Substitutions in a nanobody designed against a DUF6922 domain

The target was a DUF6922 domain-containing protein from Candidatus Berkelbacteria, possibly a single domain of it. The site was a mostly helical surface with adjoining loops, mixing aliphatic, aromatic and charged side chains. The binder was a 119-residue nanobody (VHH), numbered sequentially rather than by an antibody scheme. All structures and effects on binding were computed, and none was measured.

Target sequence: MKNAILKPIFWDLDAEKLDIEKNSRQIIERILEWGDLEQVHWMFKIYPKEQIIEVVKKSRQLSLVKAKYWASHFCIPKKDVRCLQPSFRKIYRSIWPY

Starting nanobody: QVQLVESGGGLVQAGGTLKLSCAASGSIDFIFGMAWYRQAPGKQRELVASIDLFGTTEYADSVKGRFTISKDNAENTLYLRMNSLKPEDTAVYYCKADLVVDREDQDYWGQGTQVTVSS

Computed backbone of the complex, before any changes:
């Protein structure tokens, strides 16, 4: 069964239609946020570490908790992670003005 | 190249406590599990305790309630706190790591540390 490992975390689309290369950013991002040990293990075997690190740095979708976790795991400075920058968090506070 | 270095073994009286450490170093992409095994003279190597990336642990029945496995993710260091030690715990204790290097599954073993429990 194609992409069976991804089905549990892609409840919103047909996982068999995902292309590992063309959809790599979406797959990595979903695994970083929602993956259990099996998906995370698979991700490290499918993608070069540097590609995963780029997704951690550039993602606009990772929760604060997961962005902190993976930045720590890869030893990425907070200033290099979009979701952890003060300007990005300032947008969240403007939605909650007081 | 990956290295596992154990420390903390030694001679202890029955009822005593020891804390083993295993430090992992080298070019490691991902550690998905670590474990302690032990081997007494003339016996097969047996699993003592294991822990995965997310902290899920398993223990051999013979050590449950007495031994605690833990890890420090920032230092890639595995620990085994051994309480209420018995002479039958005497063995060489080995650290094992299941990991990914350059997108390939690999496993590594430490050289072992001797634990001797006297009555």
């Amino acid at each position: 069964m194609k992409n069976a490992i991804l089905k549990p975390i892609f409840w919103d689309l047909d996982a068999e239609k995902l292309d590992i290369e063309k959809n790599s950013r979406q797959i990595i991002e979903r695994i970083l946020e929602w993956g259990d040990l099996e998906q995370v293990h698979w991700m490290f075997k499918i993608y070069p570490k540097e590609q995963i690190i780029e997704v951690v740095k550039k993602s606009r979708q990772l929760s604060l908790v997961k962005a902190k976790y993976w930045a720590s795991h890869f030893c990425i400075p907070k200033k290099d992670v979009r979701c952890l920058q003060p300007s990005f968090r300032k947008i969240y506070r403007s939605i909650w003005p007081y | 190249q990956v290295q596992l270095v154990e420390s903390g073994g030694g001679l202890v009286q029955a009822g005593g406590t020891l804390k083993l450490s295993c430090a992992a170093s080298g070019s490691i992409d991902f550690i998905f599990g670590m474990a302690w095994y032990r081997q007494a003279p003339g016996k097969q190597r047996e699993l003592v305790a294991s822990i995965d990336l997310f902290g899920t642990t398993e223990y051999a029945d013979s050590v449950k309630g007495r031994f605690t496995i833990s890890k420090d993710n920032a230092e890639n260091t595995l620990y085994l706190r051994m309480n209420s030690l018995k002479p039958e715990d005497t063995a060489v204790y080995y650290c094992k790591a299941d990991l990914v290097v350059d997108r390939e599954d690999q496993d590594y073993w430490g050289q072992g540390t001797q634990v001797t429990v006297s009555s």

In the starting model, the binder's CDR1 lay against target V40, H41, F44 and K49, CDR2 against target D36 and L37, and CDR3 around target K45. Every substitution below was made in the binder, and each variant was built from and compared with the best design so far.

Variant 1. D29→T + F54→A + V100→M replaced a salt bridge partner of target K49, a ring resting on target D36 and L37, and a valine against target F44 and K45. Predicted affinity fell sharply, and the model could not place the binder reliably. Lost charge, lost ring surface or crowding by methionine could each have contributed.

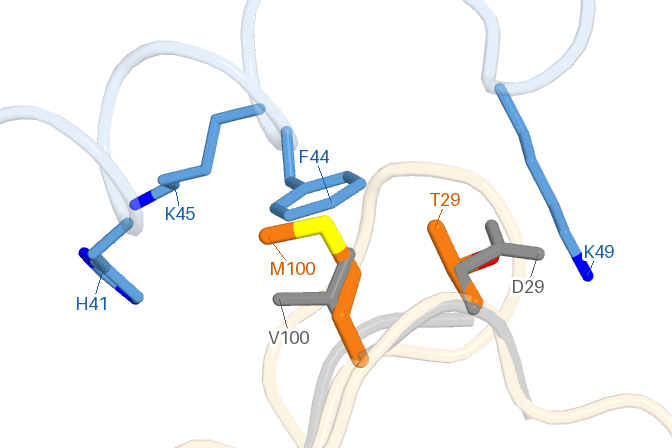
V100→M and D29→T near target H41, F44, K45 and K49, with old side chains gray, new ones orange and target residues blue. Each close-up shows one of several predicted models, with close polar atoms joined by dashes; some don't hold up in repeat predictions, and the text doesn't count them.

Variant 2. R103→K changed an arginine that lay against target K45 and hydrogen-bonded to the backbone of target K45 and I46. The variant ranked worse, with no dependable pose. Lysine keeps the charge, so the loss probably reflected arginine's broad guanidinium group, which can reach neighbouring backbone carbonyls at once.

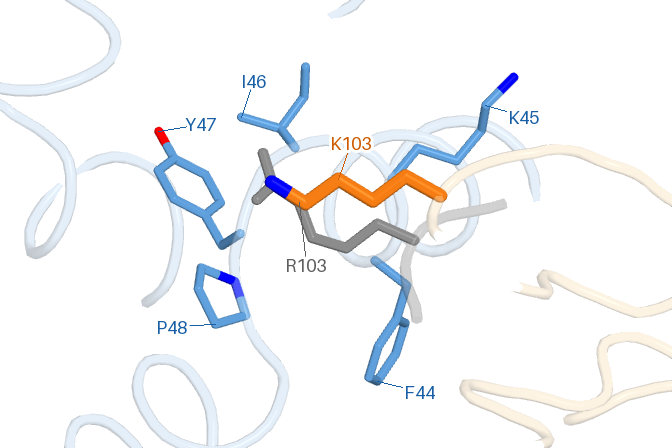
R103→K beside target K45, I46, Y47 and P48.

Variant 3. D29→N removed the charge that paired with target K49. Predicted affinity was essentially unchanged. N29 only grazed K49, while binder L53 picked up target V40. The salt bridge seemed dispensable in this design, perhaps because exposed ion pairs gain little over contact with water.

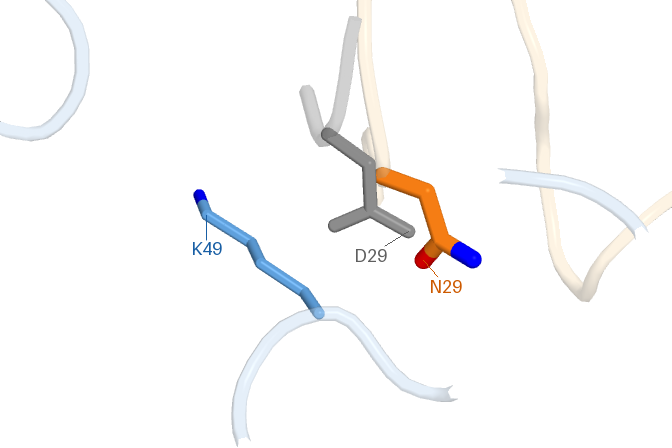
D29→N next to target K49.

Variant 4. L53→W enlarged a CDR2 residue that touched only target L37. The variant came out ahead in the prediction and became the best design so far. W53 packed against target V40, Y69 and W70 and hydrogen-bonded to Y69. Binder D29 also gained contact with target F44 and a backbone hydrogen bond to target H73. The indole likely helped by reaching an aromatic patch that the starting design had left uncovered.

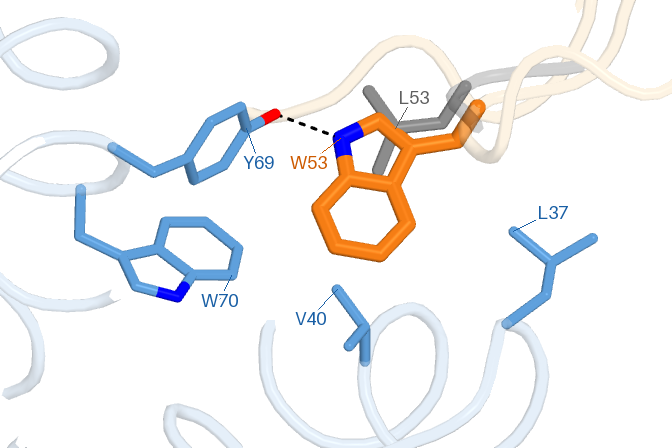
L53→W among target L37, V40, Y69 and W70.

Variant 5. D29→Y + F54→Y + R103→W altered the binder's contacts with target F44, K49 and H73, with D36 and L37, and with the stretch from K45 to P48, respectively. The predicted effect was strongly negative, and no trustworthy pose emerged. Losing the arginine was a plausible cause, given variant 2, but the substitutions could not be separated.

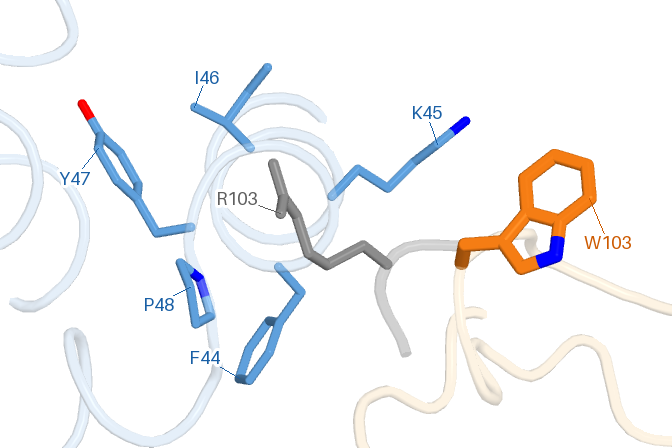
R103→W, laid onto the earlier design's pose, beside target K45, I46, Y47 and P48.

Variant 6. D105→E lengthened an acid that hydrogen-bonded to target H41 and formed a salt bridge with target K45. Predicted affinity decreased steeply, leaving the binder's position uncertain. Since the charge was preserved, the extra methylene probably carried the carboxylate out of position between its partners.

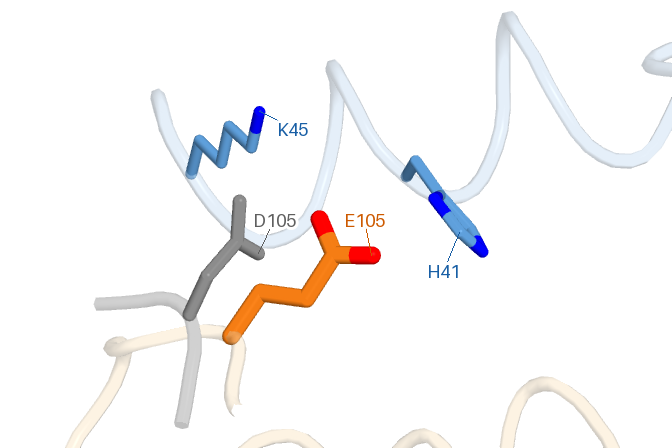
D105→E with target H41 and K45.

Variant 7. Q106→E added a charge at a CDR3 position with no persistent target contact. The ranking hardly moved. E106 likewise stayed clear of the target, which probably explained the indifference, and the substitution was not kept.

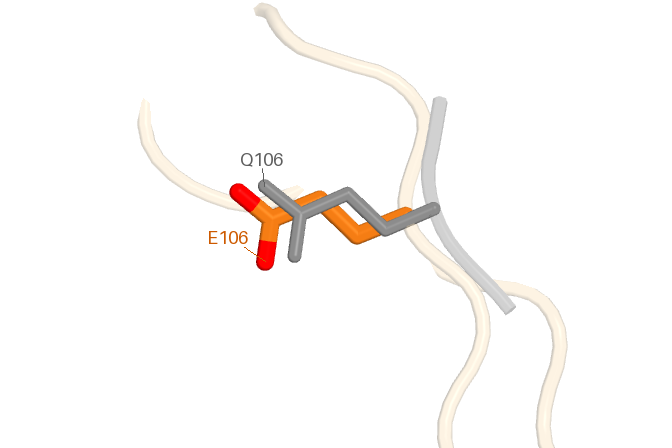
Q106→E, with no target residue near enough to show.

Variant 8. F54→Q exchanged the ring on target D36 and L37 for a polar amide. This variant came out far behind in the prediction and lacked a reliable pose. Glutamine was presumably a poor replacement for a flat, nonpolar face covering L37.

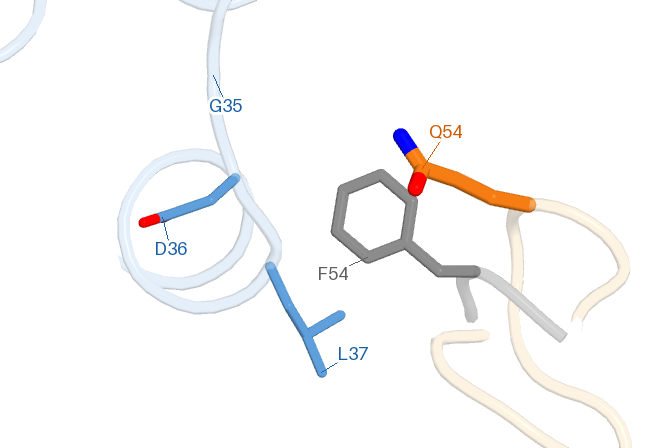
F54→Q beside target G35, D36 and L37.

Variant 9. G33→S added a small side chain at a CDR1 position that made no lasting contact with the target. Predicted affinity rose, and the substitution was carried forward alongside W53. S33 made no steady contact either, so the contacts did not explain the gain. Serine may have restrained the backbone where glycine had left it flexible.

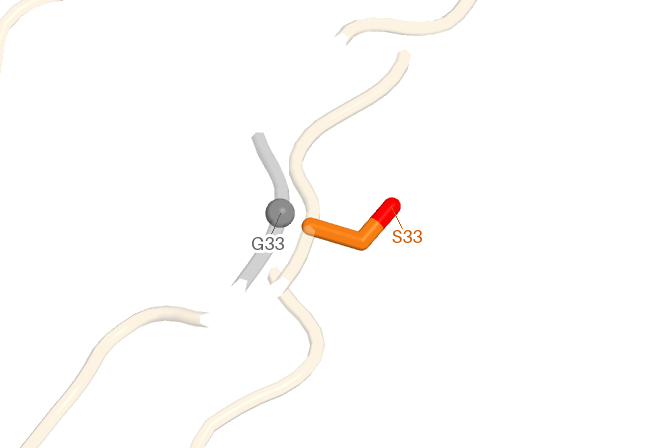
G33→S, with no target residue within drawing range.

Variant 10. W53→L reverted the tryptophan, which by then touched target L37, V40, Y69 and W70. The variant ranked worse. L53 packed only against L37, with a backbone hydrogen bond to Y69, and binder F54 gained contact with Y69. Binder D29 lost its interactions with target F44, K49 and H73, suggesting that tryptophan had also helped seat CDR1 in this design.

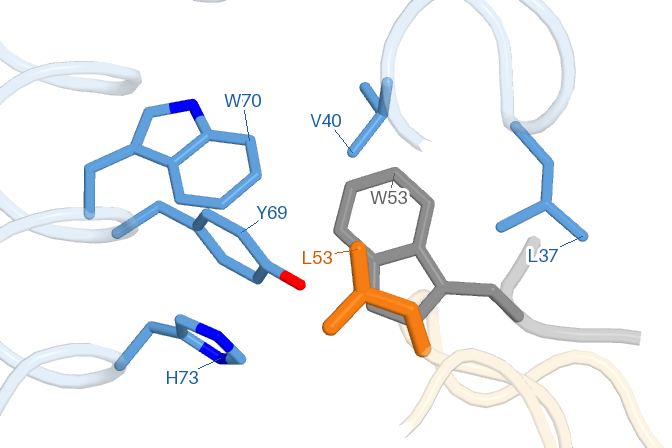
W53→L among target L37, V40, Y69, W70 and H73.

Variant 11. D29→E + F30→W + F32→S reworked CDR1, where D29 met target F44, K49 and H73, F30 lay on target L37, V40, H41 and F44, and F32 touched H41. Predicted affinity fell a long way, and the model settled on no clear pose. Crowding at position 30 or lost cover over H41 may have been responsible, though neither was tested alone.

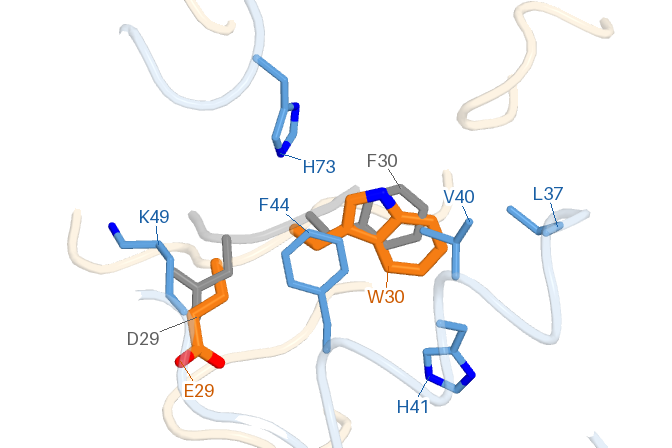
F30→W and D29→E near target V40, H41, F44, K49 and H73.

Variant 12. F30→I put a branched aliphatic side chain in place of the ring on target L37, V40, H41 and F44. The predicted effect was negative. I30 contacted F44 and H73 instead, and binder F32 gained L37. With its neighbours unchanged, the smaller residue apparently left part of the helix less well covered.

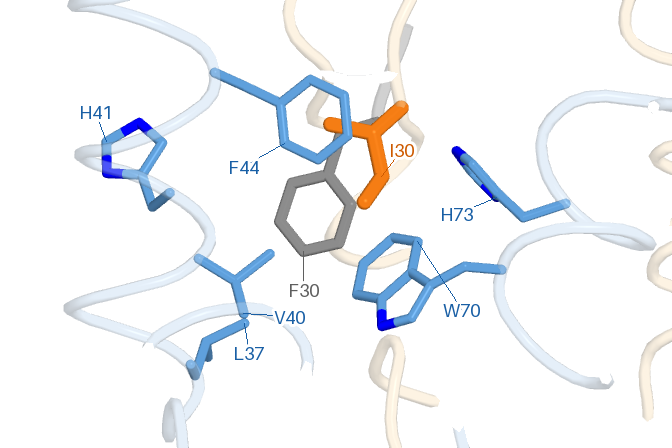
F30→I amid target L37, V40, H41, F44 and H73.

Variant 13. F30→L + D52→G + D105→G trimmed that same ring, an aspartate against target L37, and the aspartate linking target H41 and K45. The variant ranked much worse, and its pose was unresolved. Removing D105 would fit the sensitivity seen in variant 6, but the blame could not be assigned to one substitution.

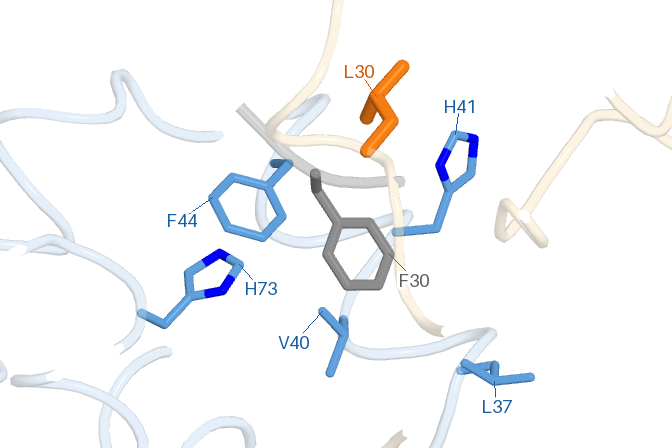
F30→L facing target L37, V40, H41 and F44.

Variant 14. F32→L replaced a ring that touched target H41. Predicted affinity stayed about level. L32 kept the H41 contact, while binder D52 lost its contact with target L37. Nonpolar cover seemed sufficient here without aromaticity, and the best design so far was retained.

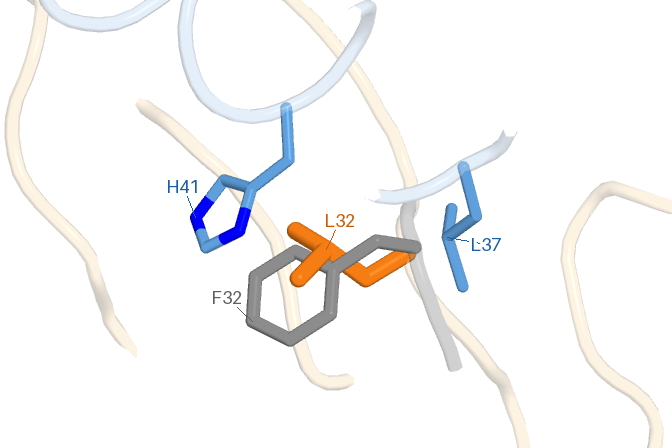
F32→L near target L37 and H41.

Variant 15. F30→I + F32→L + W53→L replaced the aromatic residues that together covered target L37, V40, H41, F44, Y69 and W70. Predicted affinity increased, and all three substitutions were carried forward, although singly they had been unfavorable, neutral and unfavorable. I30 now reached W70 as well as F44 and H73, L32 covered L37 and H41, and L53 rested on L37 and V40. The side chains probably repacked as a unit, with I30 taking over the W70 contact once the bulky tryptophan was gone.

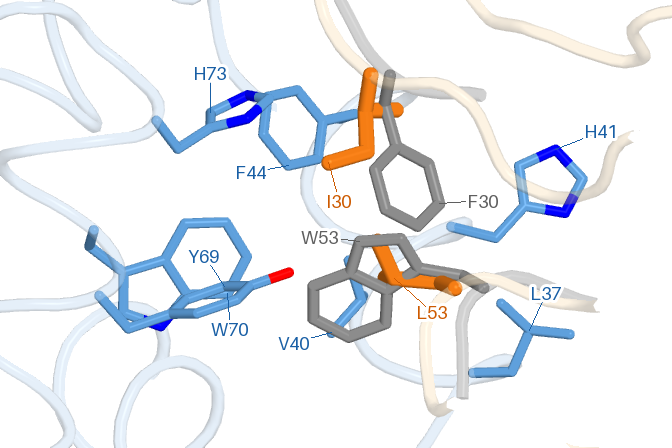
F30→I and W53→L among target L37, V40, F44, Y69, W70 and H73.

Variant 16. L53→N introduced an amide where leucine met target L37 and V40. The design came out behind in the prediction. N53 hydrogen-bonded to target Y69, which binder F54 also touched, but gave up the leucine's packing. Binder D29 and R103 stopped packing against target K49 and Y47, respectively. The hydrogen bond apparently did not offset these losses.

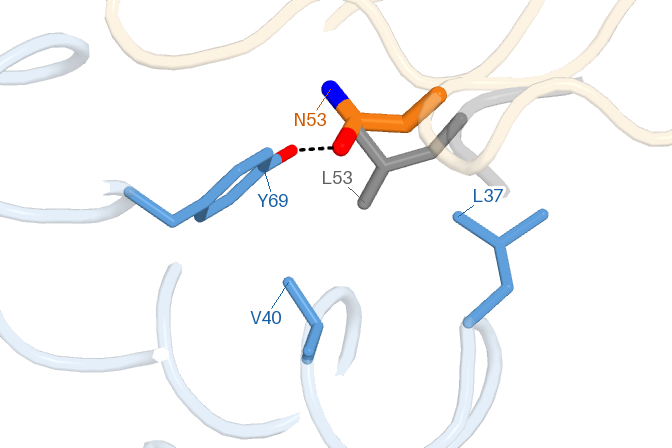
L53→N near target L37, V40 and Y69.

Variant 17. L53→T placed a smaller, branched residue at the same contact with target L37 and V40. The predicted effect was roughly neutral, and leucine was kept. T53 merely brushed L37 and Y69, and binder L32 lost L37. Close packing at position 53 thus seemed optional in this design. Threonine's methyl group may have suited the nonpolar surroundings better than asparagine's amide, though the contacts did not settle this.

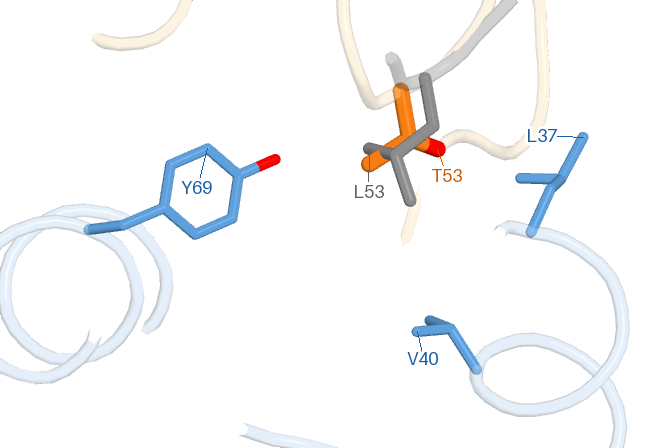
L53→T near target L37, V40 and Y69.

Variant 18. I30→F + L32→W + D105→S changed the residues facing target F44, W70 and H73, target L37 and H41, and target H41 and K45, respectively. Predicted affinity decreased greatly, and no credible pose was found. Crowding in CDR1 and loss of the D105 salt bridge were both possible causes.

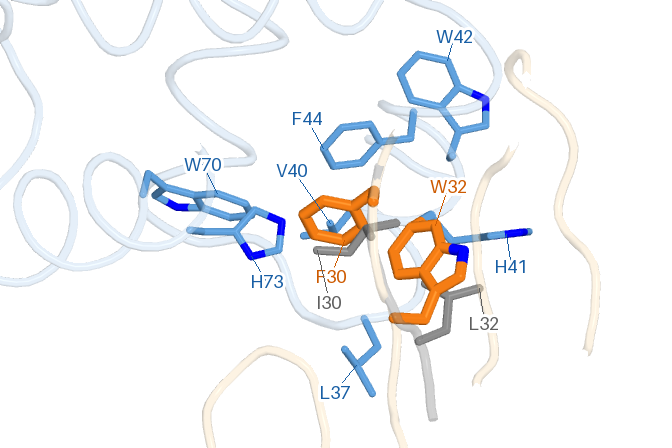
I30→F and L32→W near target L37, V40, H41, F44 and W70.

The best design overall was variant 15, which differed from the start by F30→I + F32→L + G33→S, with position 53 back at leucine. It ranked far better than the starting design, and its interface was modelled with confidence.

Final nanobody: QVQLVESGGGLVQAGGTLKLSCAASGSIDIILSMAWYRQAPGKQRELVASIDLFGTTEYADSVKGRFTISKDNAENTLYLRMNSLKPEDTAVYYCKADLVVDREDQDYWGQGTQVTVSS

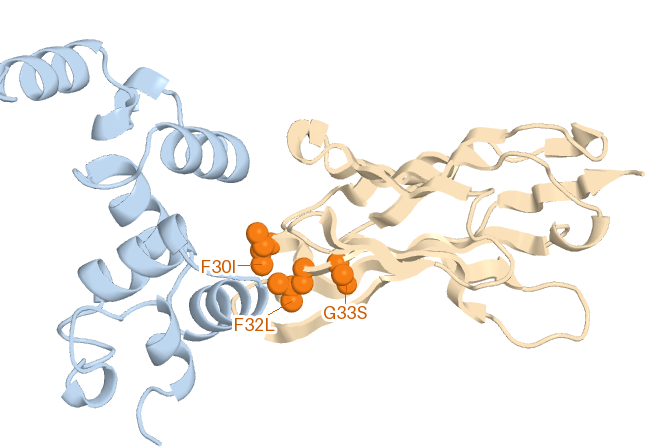
The final complex, with the target pale blue, the binder pale orange and side chains that differ from the start as orange spheres.

The predictions favored a binder that combined nonpolar cover of target L37, V40, H41, F44 and W70 with precise polar contacts around target K45. Aliphatic residues at binder positions 30, 32 and 53 did best as a set, whereas tryptophan at 53 was preferred while 30 and 32 were phenylalanine. Position 54 favored phenylalanine over target D36 and L37. In CDR3, the predictions favored arginine at 103 for the backbone of target K45 and I46, and aspartate at 105 for target H41 and K45. Serine was preferred to glycine at 33, despite making no steady contact. Binder D52 and V100 also sat in the interface but were never varied alone, and the charge at 29 appeared optional in the starting design.

The predictions argued against even charge-preserving substitutions at 103 and 105, against glutamine at 54 or asparagine at 53, and against judging positions 30, 32 and 53 one at a time.